# Changes to an antibody Fv against coiled-coil-helix-coiled-coil-helix domain-containing protein 7

The target was coiled-coil-helix-coiled-coil-helix domain-containing protein 7 from Osmia.

Target sequence: MSKFKERAEQNLNARKQFTRNQEVENPCWKEHNISLKCLDKNNYDYEKCTLHFENYKTCKTFWKHVVTDRTIRNIQPALPLPEDREKVKAQYFS

Starting Fv, numbered sequentially along each chain: VH: QVQLQESGPGLVKPSETLSLTCTVSGGSDDFAFSTWIRQPPGKGLEWIGYILLEGLFHYNPSLKSRVTISVDTSKSQFSLKLSSVTAADTAVYYCATITESDGSPKNPSIVWGHGTTVTVSS VL: DIQMTQSPSSVSASVGDRVTITCRASQGIGGALAWYQQKPGKAPKLLIYAASKLQSGVPSRFSGSGSGTDFTLTISSLQPEDFATYYCQQLKYPPYTFGQGTKVEIK

Here is the predicted structure of the unmutated complex.
Amino acid sequence: MSKFKERAEQNLNARKQFTRNQEVENPCWKEHNISLKCLDKNNYDYEKCTLHFENYKTCKTFWKHVVTDRTIRNIQPALPLPEDREKVKAQYFS
Amino acid sequence: QVQLQESGPGLVKPSETLSLTCTVSGGSDDFAFSTWIRQPPGKGLEWIGYILLEGLFHYNPSLKSRVTISVDTSKSQFSLKLSSVTAADTAVYYCATITESDGSPKNPSIVWGHGTTVTVSS
Amino acid sequence: DIQMTQSPSSVSASVGDRVTITCRASQGIGGALAWYQQKPGKAPKLLIYAASKLQSGVPSRFSGSGSGTDFTLTISSLQPEDFATYYCQQLKYPPYTFGQGTKVEIK
């Protein structure tokens, strides 16, 4: 593999790892970014983005409760990995 | 410090609906898994069910579909309705919730109310 | 439903005694087990969650162990305030069932 190809692959892998880390740490990373994009689009007029802020708060509250529940139930990891979150979320609906 | 208190009628006639309210005070408005448990006289504890949010609940199948648990976050309250009661539903009823003692999910706690006695009698 | 069976149903003990209570689940629950203390006329109080984690404010003479189906609550040196009824509860699968209780009485 040429040294140019090797550097390009290393850069791609670093960006994938950074994105993975954000998703692992913040279960509401997408909802947060939607709120930020709304602010950028609307010249930081907060009132125009209220629904996105409430959605982000609701998302954070839900996953905080899930982590607390899984901690008391001794389930690891307490915050599910990104690929498991849809399955775990479904467990709370009846 | 989070505190829970049950309230409601202590006497309910057979076939009617038992209705209780749990008031949450002394802490964050952010309480979770609003839970009801009961204890018949001289007997053990029976888990009734919980609600996390509207549409996010689990009920004990042994109570069939007689149970409804509701939450009103604006009043820091949640409630139990148990329909078609019989003498077998006579018990002390407890509410409970999961809290976070320092705002961290790593320090969970389960807090119980004081209990309220409900007697089902003609 | 998961049945939780406690042993013994009661124990007579003196202050300073080591008391051991067991709880058996009818199927595996991993470590999703809580222990409660209940005194007459009072609500249960959480002692231990996640099978072995001591709740804040609970004396260190209380400890829990076990995984899977077999769990133990131990009081290393019984104190006067420990005479009560103790319950286990499984938290793995709804309904979150309790054991039938173990009464610890003064000898």
């Amino acid at each position: 593999m040429s040294k140019f190809k090797e550097r390009a692959e290393q850069n791609l892998n670093a960006r994938k790892q950074f994105t993975r880390n954000q998703e692992v740490e913040n279960p509401c990373w997408k909802e947060h970014n939607i709120s930020l994009k709304c602010l950028d689009k609307n010249n930081y007029d907060y009132e125009k983005c209220t629904l996105h802020f409430e959605n982000y708060k609701t998302c954070k509250t839900f996953w905080k409760h899930v982590v607390t529940d899984r901690t008391i139930r001794n389930i690891q990891p307490a915050l599910p990995l990104p690929e498991d979150r849809e399955k775990v979320k479904a467990q709370y609906f009846s | 410090q989070v505190q829970l208190q049950e309230s409601g009628p202590g006497l309910v006639k057979p076939s009617e609906t038992l209705s209780l309210t749990c008031t949450v005070s002394g802490g964050s408005d952010d309480f979770a898994f609003s839970t009801w448990i009961r204890q018949p006289p001289g007997k053990g504890l029976e888990w009734i069910g919980y609600i996390l949010l509207e549409g996010l609940f689990h009920y004990n199948p042994s109570l069939k579909s007689r149970v409804t648990i509701s939450v009103d976050t604006s009043k820091s309250q949640f409630s139990l309705k148990l329909s078609s009661v019989t003498a077998a539903d006579t018990a002390v009823y407890y509410c409970a919730t999961i809290t976070e003692s320092d705002g961290s999910p790593k320090n969970p706690s389960i807090v119980w109310g004081h209990g309220t006695t409900v007697t089902v009698s003609s | 439903d998961i049945q939780m069976t406690q042993s013994p149903s009661s124990v007579s003990a003196s202050v300073g005694d080591r008391v051991t209570i067991t709880c058996r689940a009818s199927q595996g629950i991993g470590g999703a087990l809580a222990w409660y203390q209940q005194k007459p006329g009072k609500a249960p109080k959480l002692l231990i969650y996640a099978a072995s984690k001591l709740q804040s404010g609970v004396p260190s003479r209380f400890s829990g162990s076990g995984s899977g189906t077999d769990f133990t609550l131990t009081i290393s040196s019984l104190q006067p305030e420990d005479f009560a009824t103790y319950y286990c509860q499984q938290l793995k699968y709804p309904p979150y069932t309790f054991g039938q209780g173990t009464k610890v009485e003064i000898k």

All structures and binding effects described here were computed, and none was measured in an experiment.

## VH F31D

The VH F31D mutant was predicted to underperform the starting design, which remained the baseline. Phe31 in CDR-H1 had only grazed target His65, and the aspartate mutant could not be placed reliably on the target. So light a contact did not explain the loss, though a small charged group is a poor substitute for an aromatic ring.

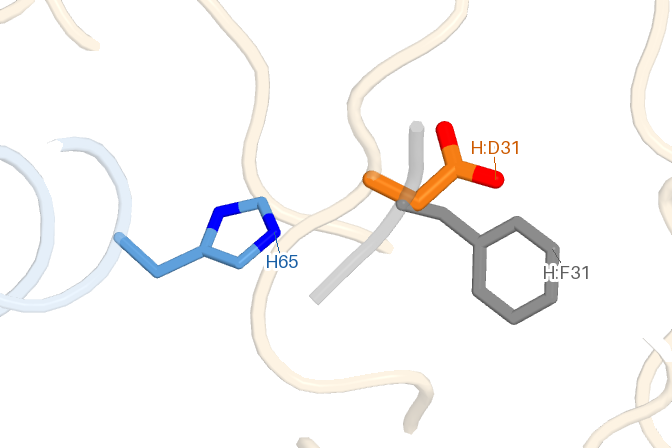
VH F31D beside target His65, with the old side chain in gray, the new one in orange and the target in blue. Only one of the repeated predictions is pictured each time, with dashes for its possible hydrogen bonds; the text follows the consensus of the predictions, so the two can differ.

## VL A50Y

VL A50Y sharply reduced predicted binding and was discarded. Ala50 in CDR-L2 had rested against target Asn74 and formed a backbone-to-backbone hydrogen bond with target Ile72. Tyrosine gave no dependable model of the complex, perhaps because such a close approach left no room for a ring.

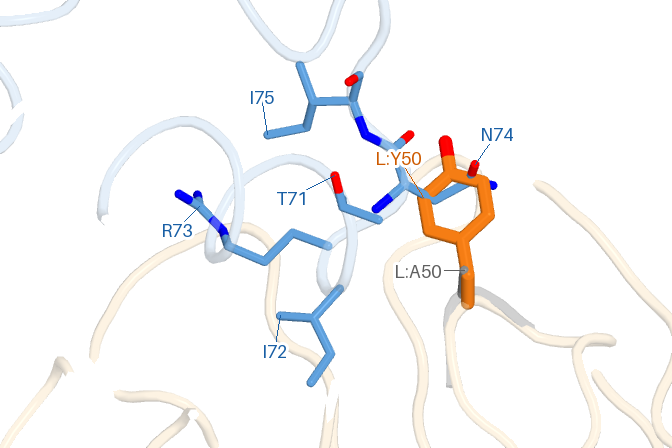
VL A50Y laid onto the earlier design's pose, near target Ile72, Arg73 and Asn74.

## VH S109G

According to the model, VH S109G likely had little effect on binding, and the baseline stood. Serine and glycine at this CDR-H3 position both just brushed target Ile72, suggesting that the hydroxyl contributed little.

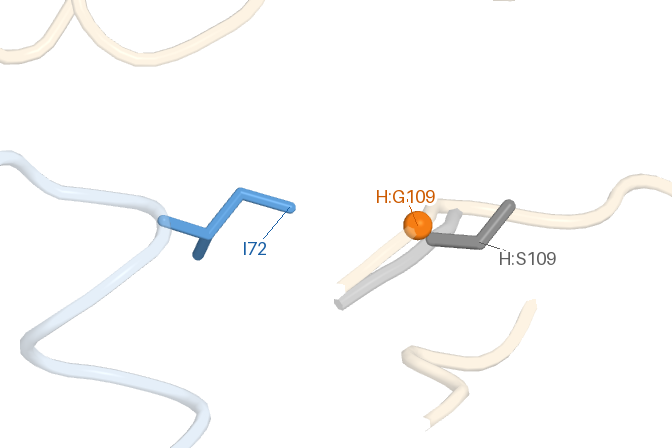
VH S109G near target Ile72.

## VH H58K

The VH H58K mutant was predicted to bind more strongly and became the baseline. His58 in CDR-H2 had made no lasting contact, whereas lysine hydrogen-bonded to the backbone of target Gln91 and Phe93. Its long, flexible side chain probably carried a hydrogen-bond donor to carbonyls that histidine could not reach.

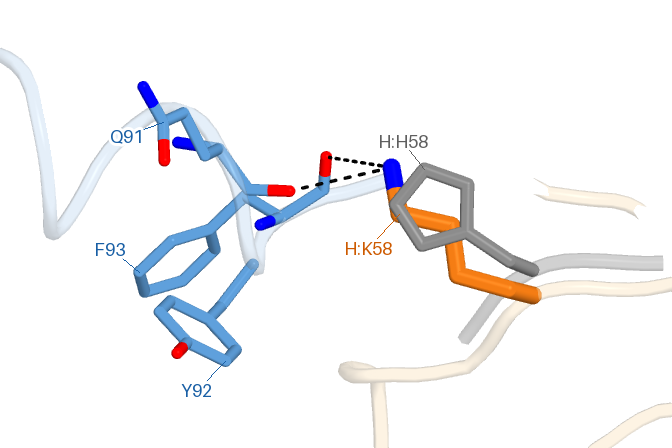
VH H58K with target Gln91, Tyr92 and Phe93.

## VH L56R + F57K

With VH L56R + F57K, predicted binding held steady, and the pair was not adopted. In CDR-H2, Leu56 had lain against target Phe62 and Phe93. Arginine instead met target Gln91 and Tyr92 and hydrogen-bonded to the Gln91 backbone, a bond that VH Lys58 lost. Phe57 had contacted target Ser94 and bonded to it through the backbone, but lysine found no stable partner.

Nearby, VH Leu52 moved from target Phe62 and His65 to Tyr92, while VH Asp30 gained contact with that histidine. The gains and losses may have cancelled.

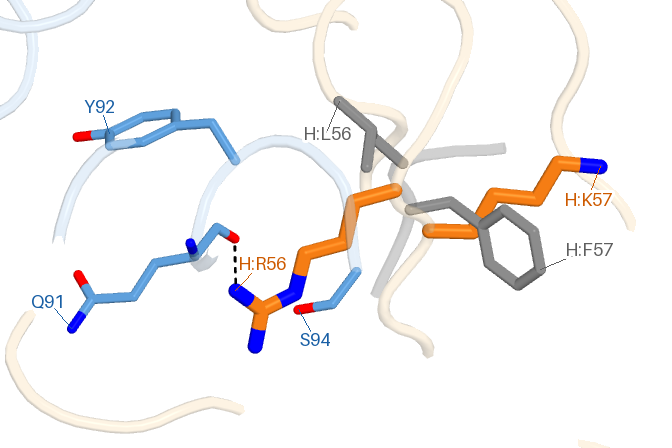
VH L56R + F57K near target Gln91, Tyr92 and Ser94, with the old binder laid onto the new pose.

## VH L56I + I98L

The predicted effect of VH L56I + I98L was favorable, and both changes entered the baseline. Ile56 kept leucine's contacts with target Phe62 and Phe93 and added Tyr92. In CDR-H3, Leu98 settled against target Thr68, Asp69 and Ile72, which isoleucine had only skimmed.

Both changes preserved hydrophobicity while moving a branch point, so better shape matching was a plausible cause, though neither could be credited alone. The gain came despite VH Phe57 losing its packing against target Ser94 and VH Lys58 losing its bond to target Phe93.

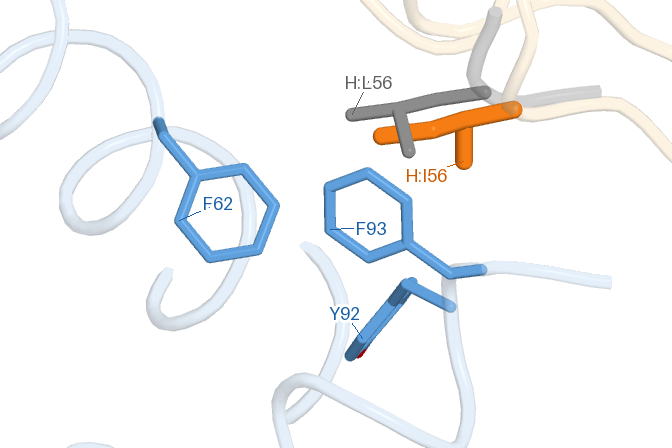
VH L56I among target Phe62, Tyr92 and Phe93.

## VH T99G

The Fv carrying VH T99G roughly matched the baseline in predicted binding and did not replace it. Threonine and glycine at this CDR-H3 position were both only marginally in contact with target Thr68, so the side chain appeared dispensable.

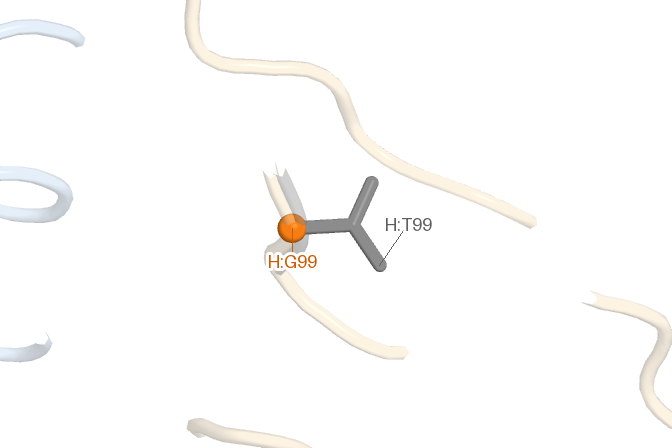
VH T99G, with no target residue close enough to be drawn.

## VH A32Y

VH A32Y greatly boosted predicted binding and was carried forward. Like alanine, tyrosine at this CDR-H1 position lay against target His65, but it offered a much broader surface to the imidazole ring. The new contacts arose at VH Asp29, which met target Thr61, formed a salt bridge with Lys64 and hydrogen-bonded to His65. Tyrosine may therefore have helped partly by positioning the loop along the target helix.

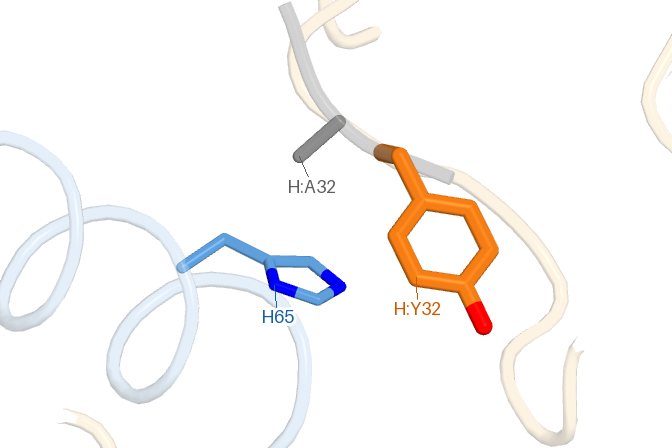
VH A32Y beside target His65.

## VL L91Q

The model indicated that VL L91Q likely diminished binding severely, and it was rejected. Glutamine in CDR-L3 retained the backbone hydrogen bond to target Arg73 but lost leucine's packing against that residue. Arginine has a hydrocarbon stem, which a nonpolar neighbor probably suited better.

VH Asp29 also lost its contacts with target Thr61, Lys64 and His65. New links from VH Asp30 to target Lys64 and from the VH Phe57 backbone to target Ser94 apparently did not compensate.

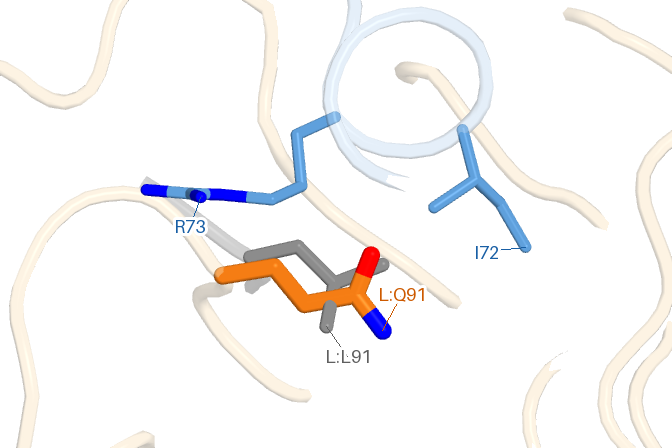
VL L91Q near target Ile72 and Arg73.

## VH P105S

The VH P105S mutant was expected to bind about as strongly as the baseline, which was retained. Serine in CDR-H3 preserved proline's contacts with target Val67 and Thr68 and its backbone hydrogen bond to Thr71. It also added hydrogen bonds to target Thr68 and the Lys64 backbone. These may have only repaid the cost of a more flexible loop and of stripping water from a hydroxyl.

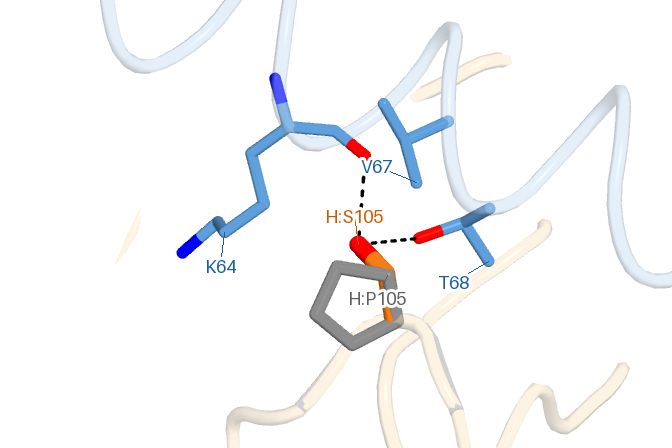
VH P105S with target Lys64, Val67 and Thr68.

## VL Y49Q

With VL Y49Q, predicted binding weakened greatly, and tyrosine was kept. Although a framework residue, Tyr49 had lain directly against target Ile72. The glutamine mutant had no reliable placement, consistent with a polar amide being unable to replace a ring over a hydrophobic side chain.

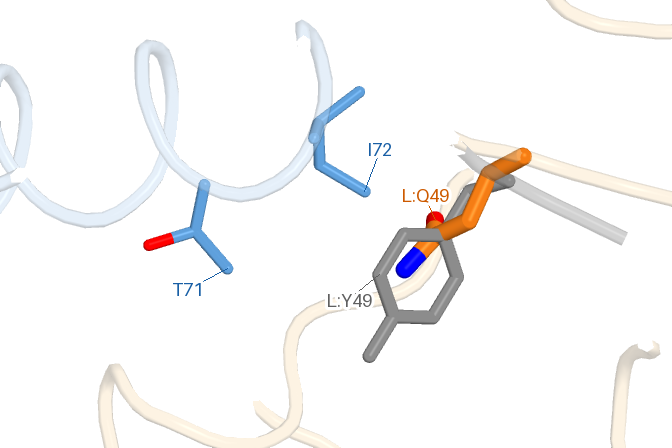
VL Y49Q near target Thr71 and Ile72.

## VH F33G + L98F

The computed verdict on VH F33G + L98F was strongly unfavorable, leaving the baseline intact. Phe33 in CDR-H1 had spanned target His65, Val66, Asp69 and Tyr92, none of which glycine held. Phe98 kept target Ile72 but lost leucine's contacts with Thr68 and Asp69.

VH Asp29 disengaged, while VH Tyr32, Leu53 and Glu100 made new interactions with target Thr68, Phe62 and Lys64, respectively. A cavity at position 33, a poor fit at 98, or both could have caused the decline.

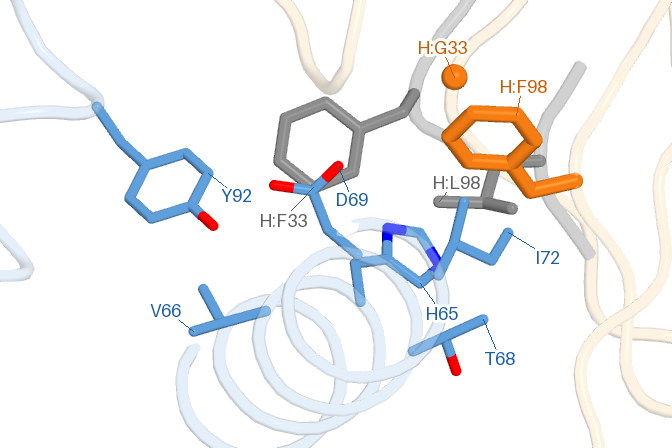
VH F33G + L98F with target His65, Val66, Thr68, Asp69, Ile72 and Tyr92.

## VH L98S

The Fv carrying VH L98S fell far below the baseline in predicted binding and was set aside. Where leucine had covered target Thr68, Asp69 and Ile72, serine only grazed Ile72, and VH Asp29 again lost its contacts. A short polar side chain probably left this space underfilled.

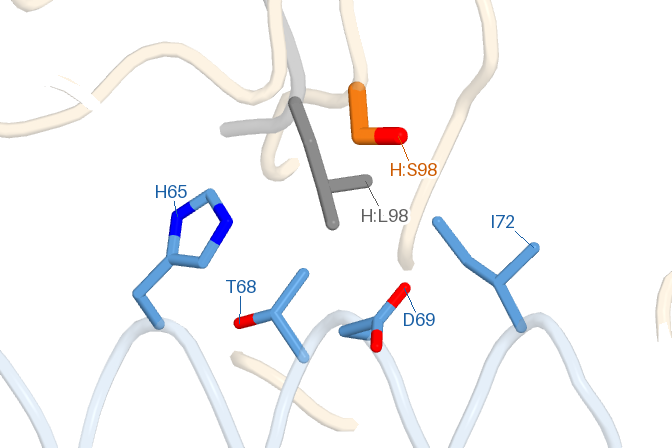
VH L98S near target His65, Thr68, Asp69 and Ile72.

## VH I56L + F57L

VH I56L + F57L markedly reduced modelled binding and was not kept. Leu56 contacted target Gln91 and Tyr92, giving up the Phe62 and Phe93 that isoleucine had reached, and Leu57 lost phenylalanine's hold on target Ser94. VH Leu52 gained target Tyr92, but CDR-H1 loosened: Asp29 lost its bond to target His65, and Phe31 and Phe33 lost target Phe62 and Val66, respectively.

L56R + F57K had given up similar CDR-H2 contacts in an earlier baseline without a penalty, so those losses alone did not explain this result.

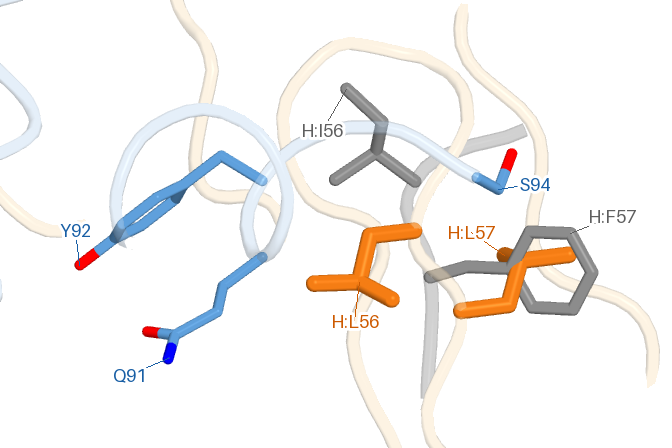
VH I56L + F57L near target Gln91, Tyr92 and Ser94, with the old binder laid onto the new pose.

## VH L98A

According to the model, VH L98A likely diminished binding substantially, and leucine stayed. Alanine lost target Asp69 and scarcely reached Thr68 and Ile72. The Fv shifted on the target, and VH Asp29 lost its contacts as VH Asp30 and Tyr32 engaged target Lys64. Since alanine and serine both fared badly, missing bulk was a likelier cause than polarity.

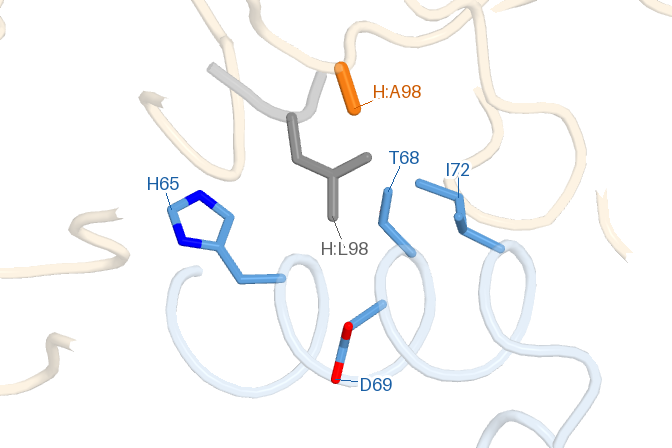
VH L98A near target His65, Thr68, Asp69 and Ile72.

## The final design

The best design carried VH A32Y + L56I + H58K + I98L. Its interface was modelled with confidence, and it was predicted to bind far better than the starting Fv.

Final sequence: VH: QVQLQESGPGLVKPSETLSLTCTVSGGSDDFYFSTWIRQPPGKGLEWIGYILLEGIFKYNPSLKSRVTISVDTSKSQFSLKLSSVTAADTAVYYCATLTESDGSPKNPSIVWGHGTTVTVSS VL: DIQMTQSPSSVSASVGDRVTITCRASQGIGGALAWYQQKPGKAPKLLIYAASKLQSGVPSRFSGSGSGTDFTLTISSLQPEDFATYYCQQLKYPPYTFGQGTKVEIK

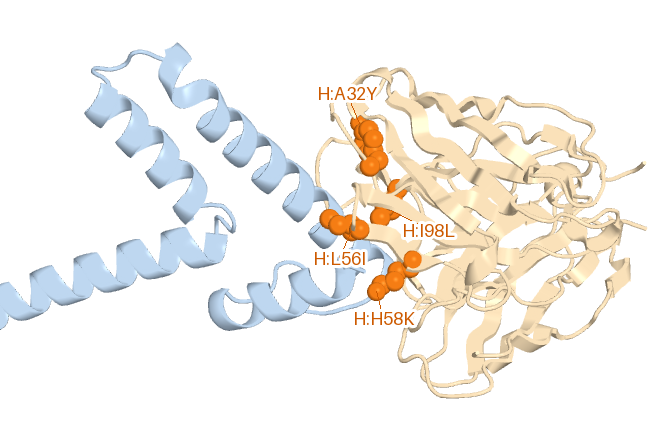
The final complex, with the target in pale blue, the Fv in pale orange and the side chains that differ from the start as orange spheres.

## What the predictions favored

Along the target helix from Thr61 to Ile72, the predictions favored large, well-fitted side chains: aromatics at VH 31, 32 and 33 around target His65, and leucine at VH 98 over target Thr68, Asp69 and Ile72. VH Asp29 paired with target Lys64, and its contacts eroded in several much weaker mutants. At the end of the helix, the preferred residues were VL Tyr49 against target Ile72, a small VL Ala50 beside target Asn74, and nonpolar VL Leu91 against target Arg73. In CDR-H2, the best combination had Ile56 among target Phe62, Tyr92 and Phe93, Phe57 at target Ser94, and Lys58 reaching the backbone of target Gln91.

The predictions argued against shrinking VH 98, putting a bulky ring at VL 50, or placing polar residues at VH 31, VL 49 or VL 91. VH 99, 105 and 109 tolerated the changes tried, and extra hydrogen bonds did not by themselves guarantee better predicted binding.